Mutating a nanobody against a Nudix hydrolase domain-containing protein

Our target is a Nudix hydrolase domain-containing protein: MQNLNTTPAIPLQGTCFTRKTARAIVLRGSDILLLYTKRYDDYTLPGGGVDEGESLEAALERELKEETGAVSITGVTPFGRYEEYRPWYKPDHDNIHIISYCYVCEICGEFDTPTMEDYEHANGMKPVWININQAIAHNEAKLNDANNKGMSVLRELTLLKHISAQLVTD

Our starting nanobody, numbered sequentially along its chain, is: EVQLVESGGGLVQPGGSLTLSCAASGFTFSEFPMAWYRQAPGKKRELVAGIDTDGETYYMDSVKGRFTISRDNAKNSVYLQMNSLRAEDTAVYYCAAFDESEIYLAYWGQGTLVTVSS

Backbone model:
């Protein structure tokens, strides 16, 4: 799976440990399935951390079902990975190395389930279909906001730009 | 909107004490591990102290016994009590929030300057 980006370009010094995440790219033409989180006012790819003993595909399906209410997934194809190093808050390691493994896939079945309501309450987020260029523009504005400079917005924006350039043709 | 706002920095003499505060908003504070970092001129940003959601605390060796991190979930605030301050503690101190359960959303404050000088 190709490396799409590594942040920062110069690795942080010290020890680190690795956490793997699986991220989903679900496209319908130029529309993409994202999570909108009202609290953060941003758009993120569905996905999350890989549990102990869990495969990347199993984590991908589990996270998609939890976050979007999808019944199942098909057509799982590797797209690329995003790697980032961040300071860690415990002295056992200086840094955390986070690898986001991104897969193109399709979801099966429309959903209307209590699971979707639970996710909305717990995280203040909901799945949305949005034009990918609109999501890019929105997240660019958030990155330029002096009060909201999270590294996660940079990751999501970078991924969306790669997805648009490689998978969405105009 | 997520915000972390540090306060309490200033000029203090060696051996003195100072309490830093960080007010958080725009997220469920009790679910996020918190930390204080510092950056001295010409040096990299370094962890000073961390506190997890269960209240367990962590310190770099040079501050153990002098600094105390604490959190108040009812006030959405994290604190750094700094005692027996030394010249090498001079730095900009940053509050940070970590989201280790999802996609590791990390947020930083703007920083507050602590100067230890006679």
């Amino acid at each position: 799976m190709q490396n799409l980006n590594t942040t920062p370009a110069i690795p942080l010094q010290g020890t680190c440990f690795t956490r793997k995440t699986a991220r989903a790219i679900v496209l319908r033409g130029s529309d993409i399935l994202l999570l909108y989180t009202k609290r953060y006012d941003d758009y993120t790819l569905p996905g999350g951390g890989v549990d102990e003993g869990e495969s990347l595909e199993a984590a991908l399906e589990r996270e998609l079902k939890e976050e979007t209410g999808a019944v199942s997934i098909t057509g799982v194809t590797p797209f690329g990975r995003y790697e980032e190093y961040r300071p860690w808050y415990k002295p056992d390691h200086d840094n955390i190395h986070i690898i986001s493994y991104c897969y193109v896939c399709e979801i099966c079945g429309e959903f209307d389930t209590p699971t979707m309501e639970d996710y909305e309450h717990a995280n203040g987020m909901k799945p949305v279909w949005i034009n990918i260029n609109q999501a890019i523009a929105h997240n660019e504005a958030k990155l330029n906001d002096a009060n909201n400079k999270g590294m996660s917005v940079l990751r999501e924006l970078t991924l969306l730009k790669h997805i648009s350039a490689q998978l969405v043709t105009d | 909107e997520v915000q972390l706002v540090e306060s309490g920095g200033g000029l203090v003499q060696p051996g003195g004490s100072l309490t830093l505060s960080c007010a958080a908003s725009g997220f469920t504070f009790s679910e996020f591990p918190m930390a204080w970092y510092r950056q001295a001129p010409g040096k990299k940003r370094e962890l000073v102290a961390g506190i997890d959601t269960d209240g367990e605390t962590y310190y770099m060796d040079s501050v153990k016994g002098r600094f105390t991190i604490s959190r108040d979930n009812a006030k959405n605030s994290v604190y750094l009590q700094m005692n027996s301050l030394r010249a090498e503690d001079t730095a900009v101190y940053y509050c940070a929030a970590f989201d280790e359960s999802e996609i590791y959303l990390a947020y930083w404050g703007q920083g507050t300057l602590v100067t230890v000088s006679s």

Every structure here, and every gain, loss or tie in binding, is computed rather than measured.

Trial 1. E102D, in CDR3, yields a binder predicted to be about equivalent to its parent, meaning the best design so far. The binder's Glu102 has no consistent partner, while the shorter Asp102 rests against target Gly48 and comes near the negative charge of target Glu63. A little packing may offset a little repulsion. We keep the starting design.

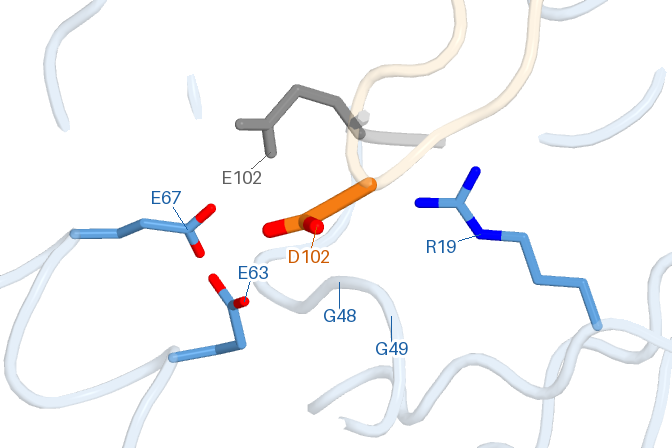
E102D is shown near target Arg19, Gly48, Gly49, Glu63 and Glu67, with the old side chain gray, the new one orange and target residues blue. The close-ups each come from a single predicted structure, whose polar contacts are dashed; the discussion ignores those that don't recur across predictions.

Trial 2. Predicted binding after D52F, in CDR2, is worse than the parent's. The binder's Asp52 only grazes target Tyr89, and with phenylalanine there the complex cannot be modelled reliably. Perhaps the ring is too bulky, but we have no new contacts to confirm that. Asp52 stays.

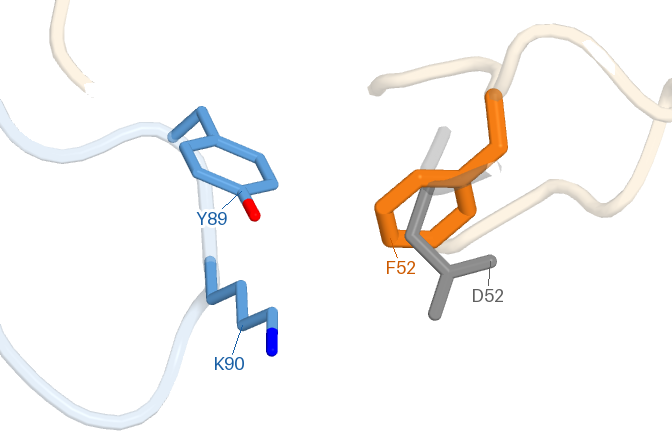
D52F is shown with target Tyr89 and Lys90.

Trial 3. The L105D variant, in CDR3, is a stronger predicted binder than the parent. The binder's Leu105 lies against target Tyr40 and Ser152. Asp105 stays against Ser152, hydrogen-bonds to it and to the target backbone at Met151 and Ser152, and forms a salt bridge with target Arg86. Those backbone groups begin a helix, where exposed amides typically welcome a carboxylate, which probably explains the gain. Neighbouring CDR3 contacts shift too. We carry L105D forward.

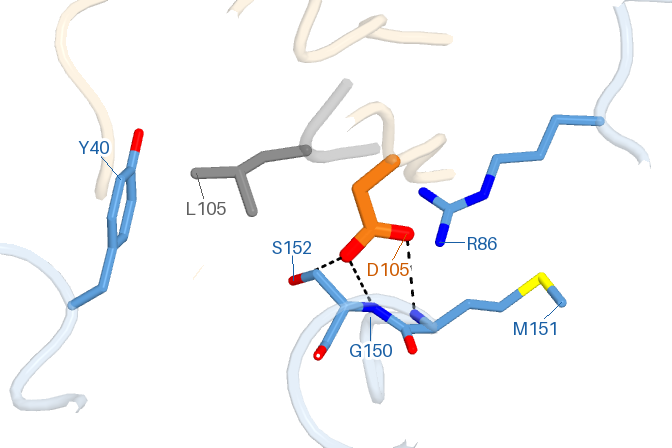
L105D is shown with target Tyr40, Arg86, Gly150, Met151 and Ser152.

Trial 4. For D105P, computed affinity is far lower than the parent's. Proline has no side-chain group to replace the aspartate's hydrogen bonds or salt bridge, and it restricts the loop's backbone. Either could matter, though the variant has no dependable pose to inspect. We keep Asp105.

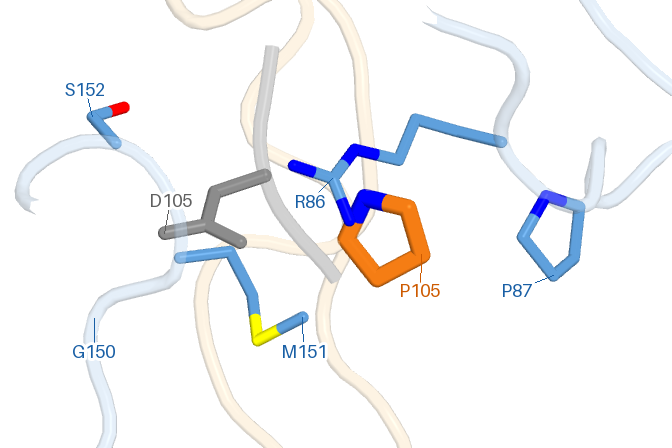
D105P is shown with target Arg86, Pro87, Gly150, Met151 and Ser152.

Trial 5. G50D in CDR2 and Y104D in CDR3, applied together, yield a much looser predicted binder. In the parent, Gly50 just brushes target Tyr89. The binder's Tyr104 side chain hydrogen-bonds to target Arg19 and lies against Arg19, Trp88, Ile96 and Ile98, while its backbone bonds to target Arg86. Charges near such largely nonpolar surfaces may be costly, but the new pose is uncertain and we cannot apportion blame. Neither mutation is kept.

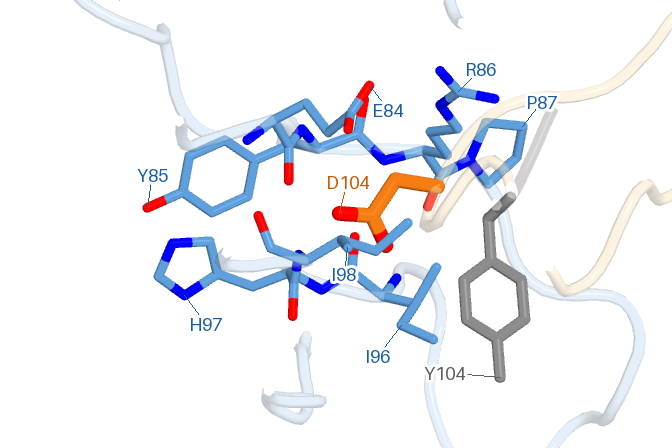
Y104D is shown with the variant laid onto the parent's pose, near target Arg86, Pro87, Ile96 and Ile98.

Trial 6. Modelled binding after E102G is better than the parent's. By now the binder's Glu102 touches target Gly48 and hydrogen-bonds to the Gly49 backbone, but it sits close to target Glu63. Glycine gives up those contacts and makes a backbone hydrogen bond to target Arg155. Relief from repulsion is a plausible reason, and fits the lack of benefit from aspartate. Elsewhere, binder Ala35 and Tyr58 meet target Tyr89, while binder Tyr104 leaves target Ile96 and Ile98. This becomes the parent.

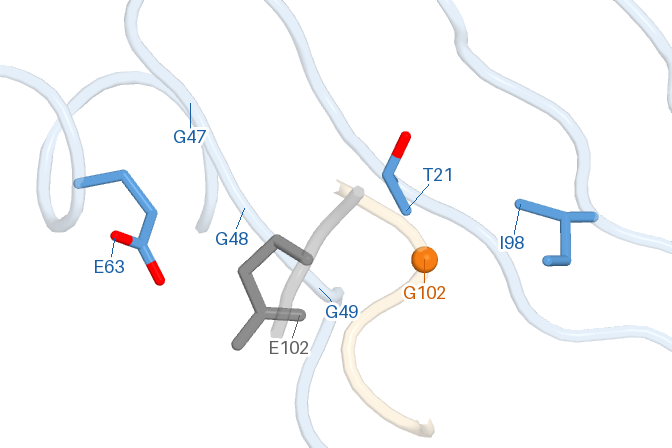
E102G is shown with target Thr21, Gly47, Gly48, Gly49, Glu63 and Ile98.

Trial 7. The variant with S101Y and A106D, both in CDR3, is predicted to bind more strongly than the parent. Binder position 101 only skims target Arg19, Thr21 and Gly49, whether serine or tyrosine. The binder's Ala106 hardly reaches target Arg86, whereas Asp106 forms a salt bridge with it, and Asp105 loses its own. So the arginine changes partners, and we cannot say which mutation brings the gain. Both go forward.

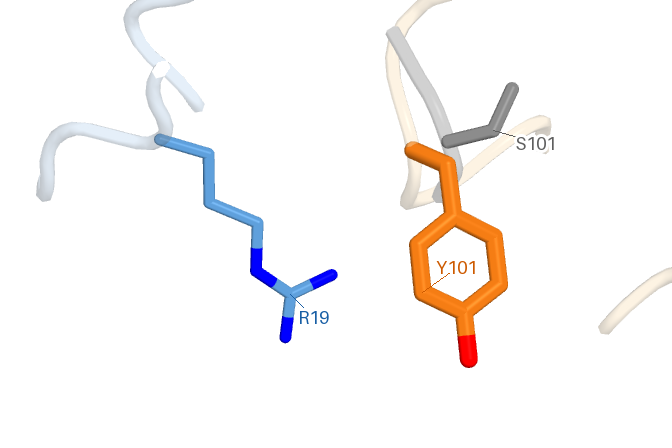
S101Y is shown with target Arg19.

Trial 8. For Y104G, expected affinity is higher than the parent's. The binder's Tyr104 at this stage leans on target Tyr40. Glycine loses that contact but preserves the backbone hydrogen bond to target Arg86, while binder Gly102 loses its bond to target Arg155. Lost contacts do not explain a gain, though glycine may let the loop settle with less strain. We adopt Y104G.

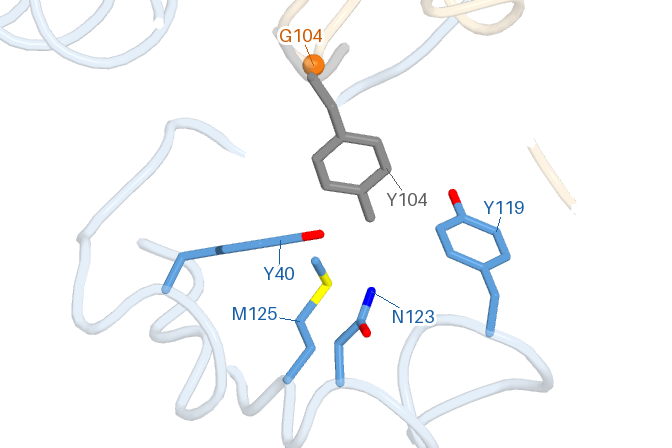
Y104G is shown with target Tyr40, Tyr119, Asn123 and Met125.

Trial 9. M34L, in CDR1, yields a binder computed to be roughly equal to the parent. Methionine and leucine are both hydrophobic, and each makes only marginal contact with target Tyr89, so the interface probably sees little difference. We retain Met34.

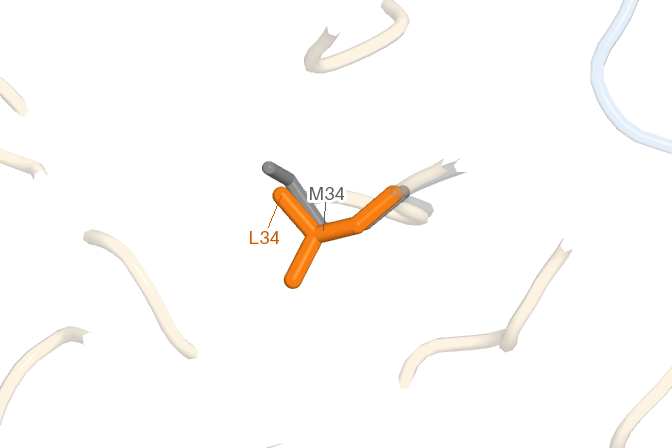
M34L is shown with no target residue close enough to be drawn.

Trial 10. Predicted binding after D106N is on par with the parent's. The neutral amide gives up the salt bridge and only grazes target Arg86 and Pro87, while binder Gly102 regains its backbone bond to target Arg155. Either the bridge contributes little or the recovered bond compensates. The parent keeps Asp106.

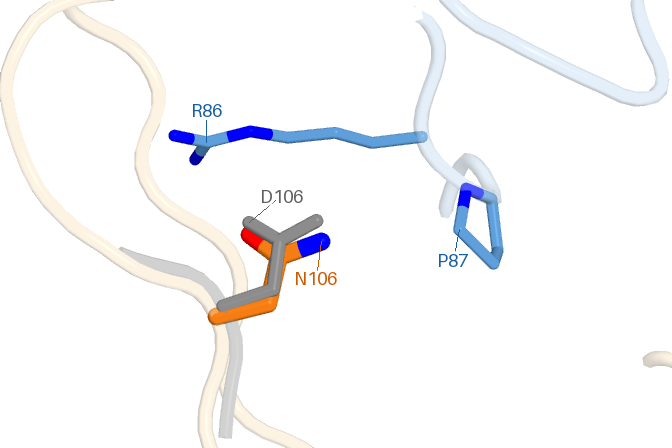
D106N is shown with target Arg86 and Pro87.

Trial 11. The variant with I51L in CDR2 and G104D in CDR3 is a weaker predicted binder than the parent. Binder position 51 remains at the fringe of target Tyr89, position 104 keeps its backbone bond to target Arg86, and Gly102 recovers its bond to target Arg155. These contacts leave the loss unexplained. A preference for glycine at 104 would fit the earlier trials, but I51L may contribute. We discard both.

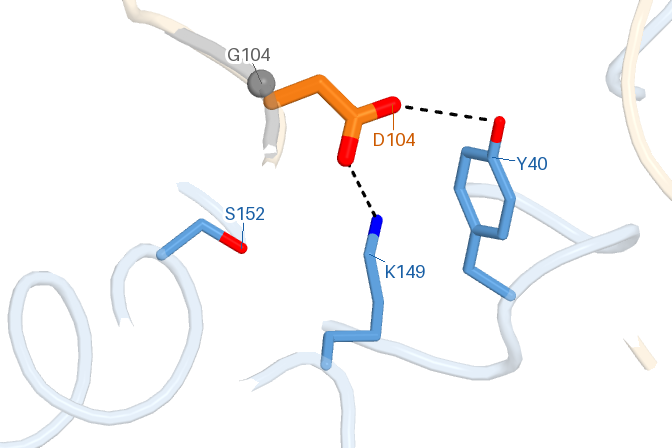
G104D is shown with target Tyr40, Lys149 and Ser152.

Trial 12. For F98W with D105H, both in CDR3, modelled affinity is far lower than the parent's. The binder's Phe98 nestles against target Pro87, Trp88 and Tyr89, and the larger tryptophan loses Pro87. His105 forfeits the hydrogen bonds to target Met151 and Ser152 and scarcely reaches target Arg86, which also loses its bond to the binder's Gly104 backbone. Losing the aspartate is a reasonable suspect, although this pair does not isolate it. The parent stands.

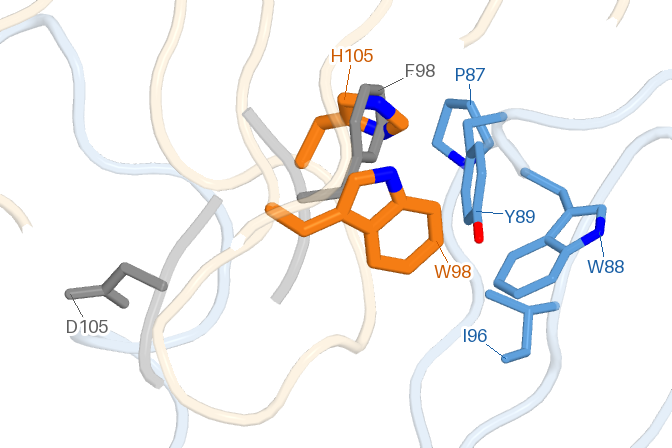
D105H and F98W are shown with the old binder laid onto the new pose, near target Pro87, Trp88, Tyr89 and Ile96.

Trial 13. Y59K in CDR2 and F98Y in CDR3 together yield a far looser predicted binder. Either residue at binder position 59 makes only glancing contact with target Pro91, and Tyr98 keeps the phenylalanine's partners, though binder Ala35 parts from target Tyr89. The added hydroxyl might fit poorly, or lysine might disturb CDR2, but the contacts do not account for so large a drop. We take neither.

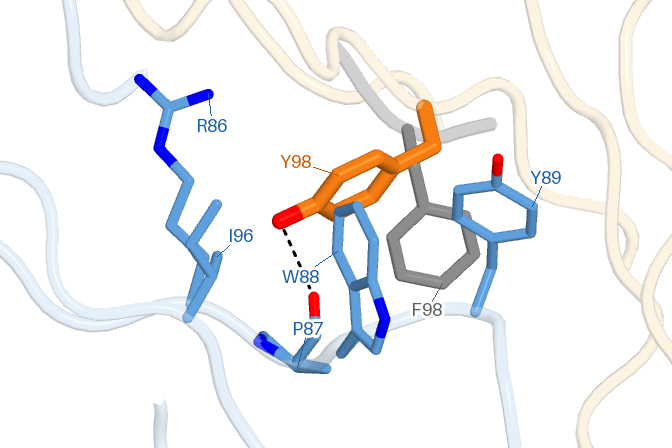
F98Y is shown with target Arg86, Pro87, Trp88, Tyr89 and Ile96.

Trial 14. Computed binding after Y58L, in CDR2, is much worse than the parent's. The binder's Tyr58 spans target Tyr89, Lys90 and Pro91. Leucine no longer reaches Tyr89, and binder Met60 loses touch with Pro91. A new contact between binder Tyr101 and target Tyr119 does not make up the difference, which suggests that the loop around Tyr89 favors a broad aromatic face. Tyr58 stays.

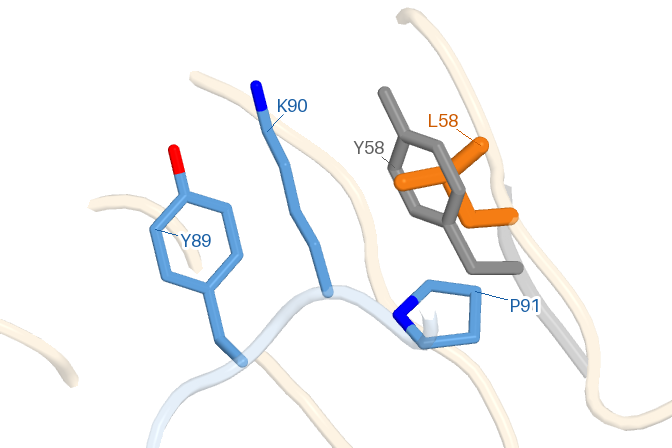
Y58L is shown with target Tyr89, Lys90 and Pro91.

Trial 15. The P33I variant, in CDR1, is predicted to be a far weaker binder than the parent. Isoleucine touches target Tyr89 as proline does, but binder Ala35 loses Tyr89, and binder Tyr58 and Met60 lose target Pro91. New hydrogen bonds from binder Phe27 and Thr28 to target Arg39 and Asn123, respectively, do not rescue it. Proline's compact ring probably helps its neighbours fit against the target loop, and we keep it.

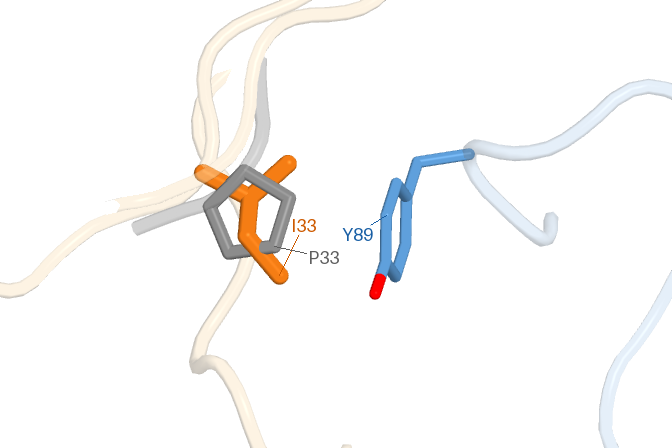
P33I is shown with target Tyr89.

The best design of the series is the variant from trial 8, carrying S101Y, E102G, Y104G, L105D and A106D. It ranks far above the start in predicted binding, and its interface is modelled with confidence.

Its sequence is: EVQLVESGGGLVQPGGSLTLSCAASGFTFSEFPMAWYRQAPGKKRELVAGIDTDGETYYMDSVKGRFTISRDNAKNSVYLQMNSLRAEDTAVYYCAAFDEYGIGDDYWGQGTLVTVSS

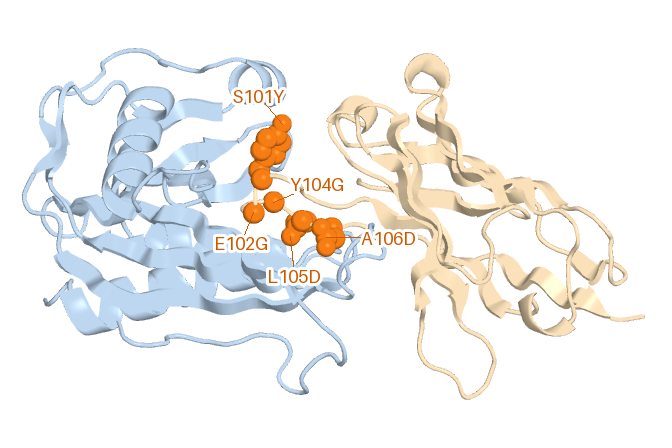
The whole final complex is shown with the target pale blue, the binder pale orange and the side chains that differ from the start as orange spheres.

So what does this target want? The predictions favor a close-fitting, largely hydrophobic cradle for the target's Pro87 to Pro91 stretch, centred on Tyr89. On the binder, that means a compact proline at 33, an aromatic tyrosine at 58 and, on the evidence of paired mutations only, phenylalanine at 98. Ala35, Leu47, Asp52, Met60 and Trp108 complete the surface, and Tyr37 hydrogen-bonds to the backbone of target Trp88.

In CDR3, the predictions favor aspartate at 105, bonding to the helix start at target Met151 and Ser152, and glycines at 102 and 104. Between them, binder Ile103 lies against target Thr21, Arg23 and Gly48. Binder Asp106 pairs with target Arg86, although asparagine does about as well. The predictions argue against an acidic side chain near target Glu63 and, on the binder, against phenylalanine at 52, proline at 105, and substitutions at 33 or 58 that disturb the fit around target Tyr89.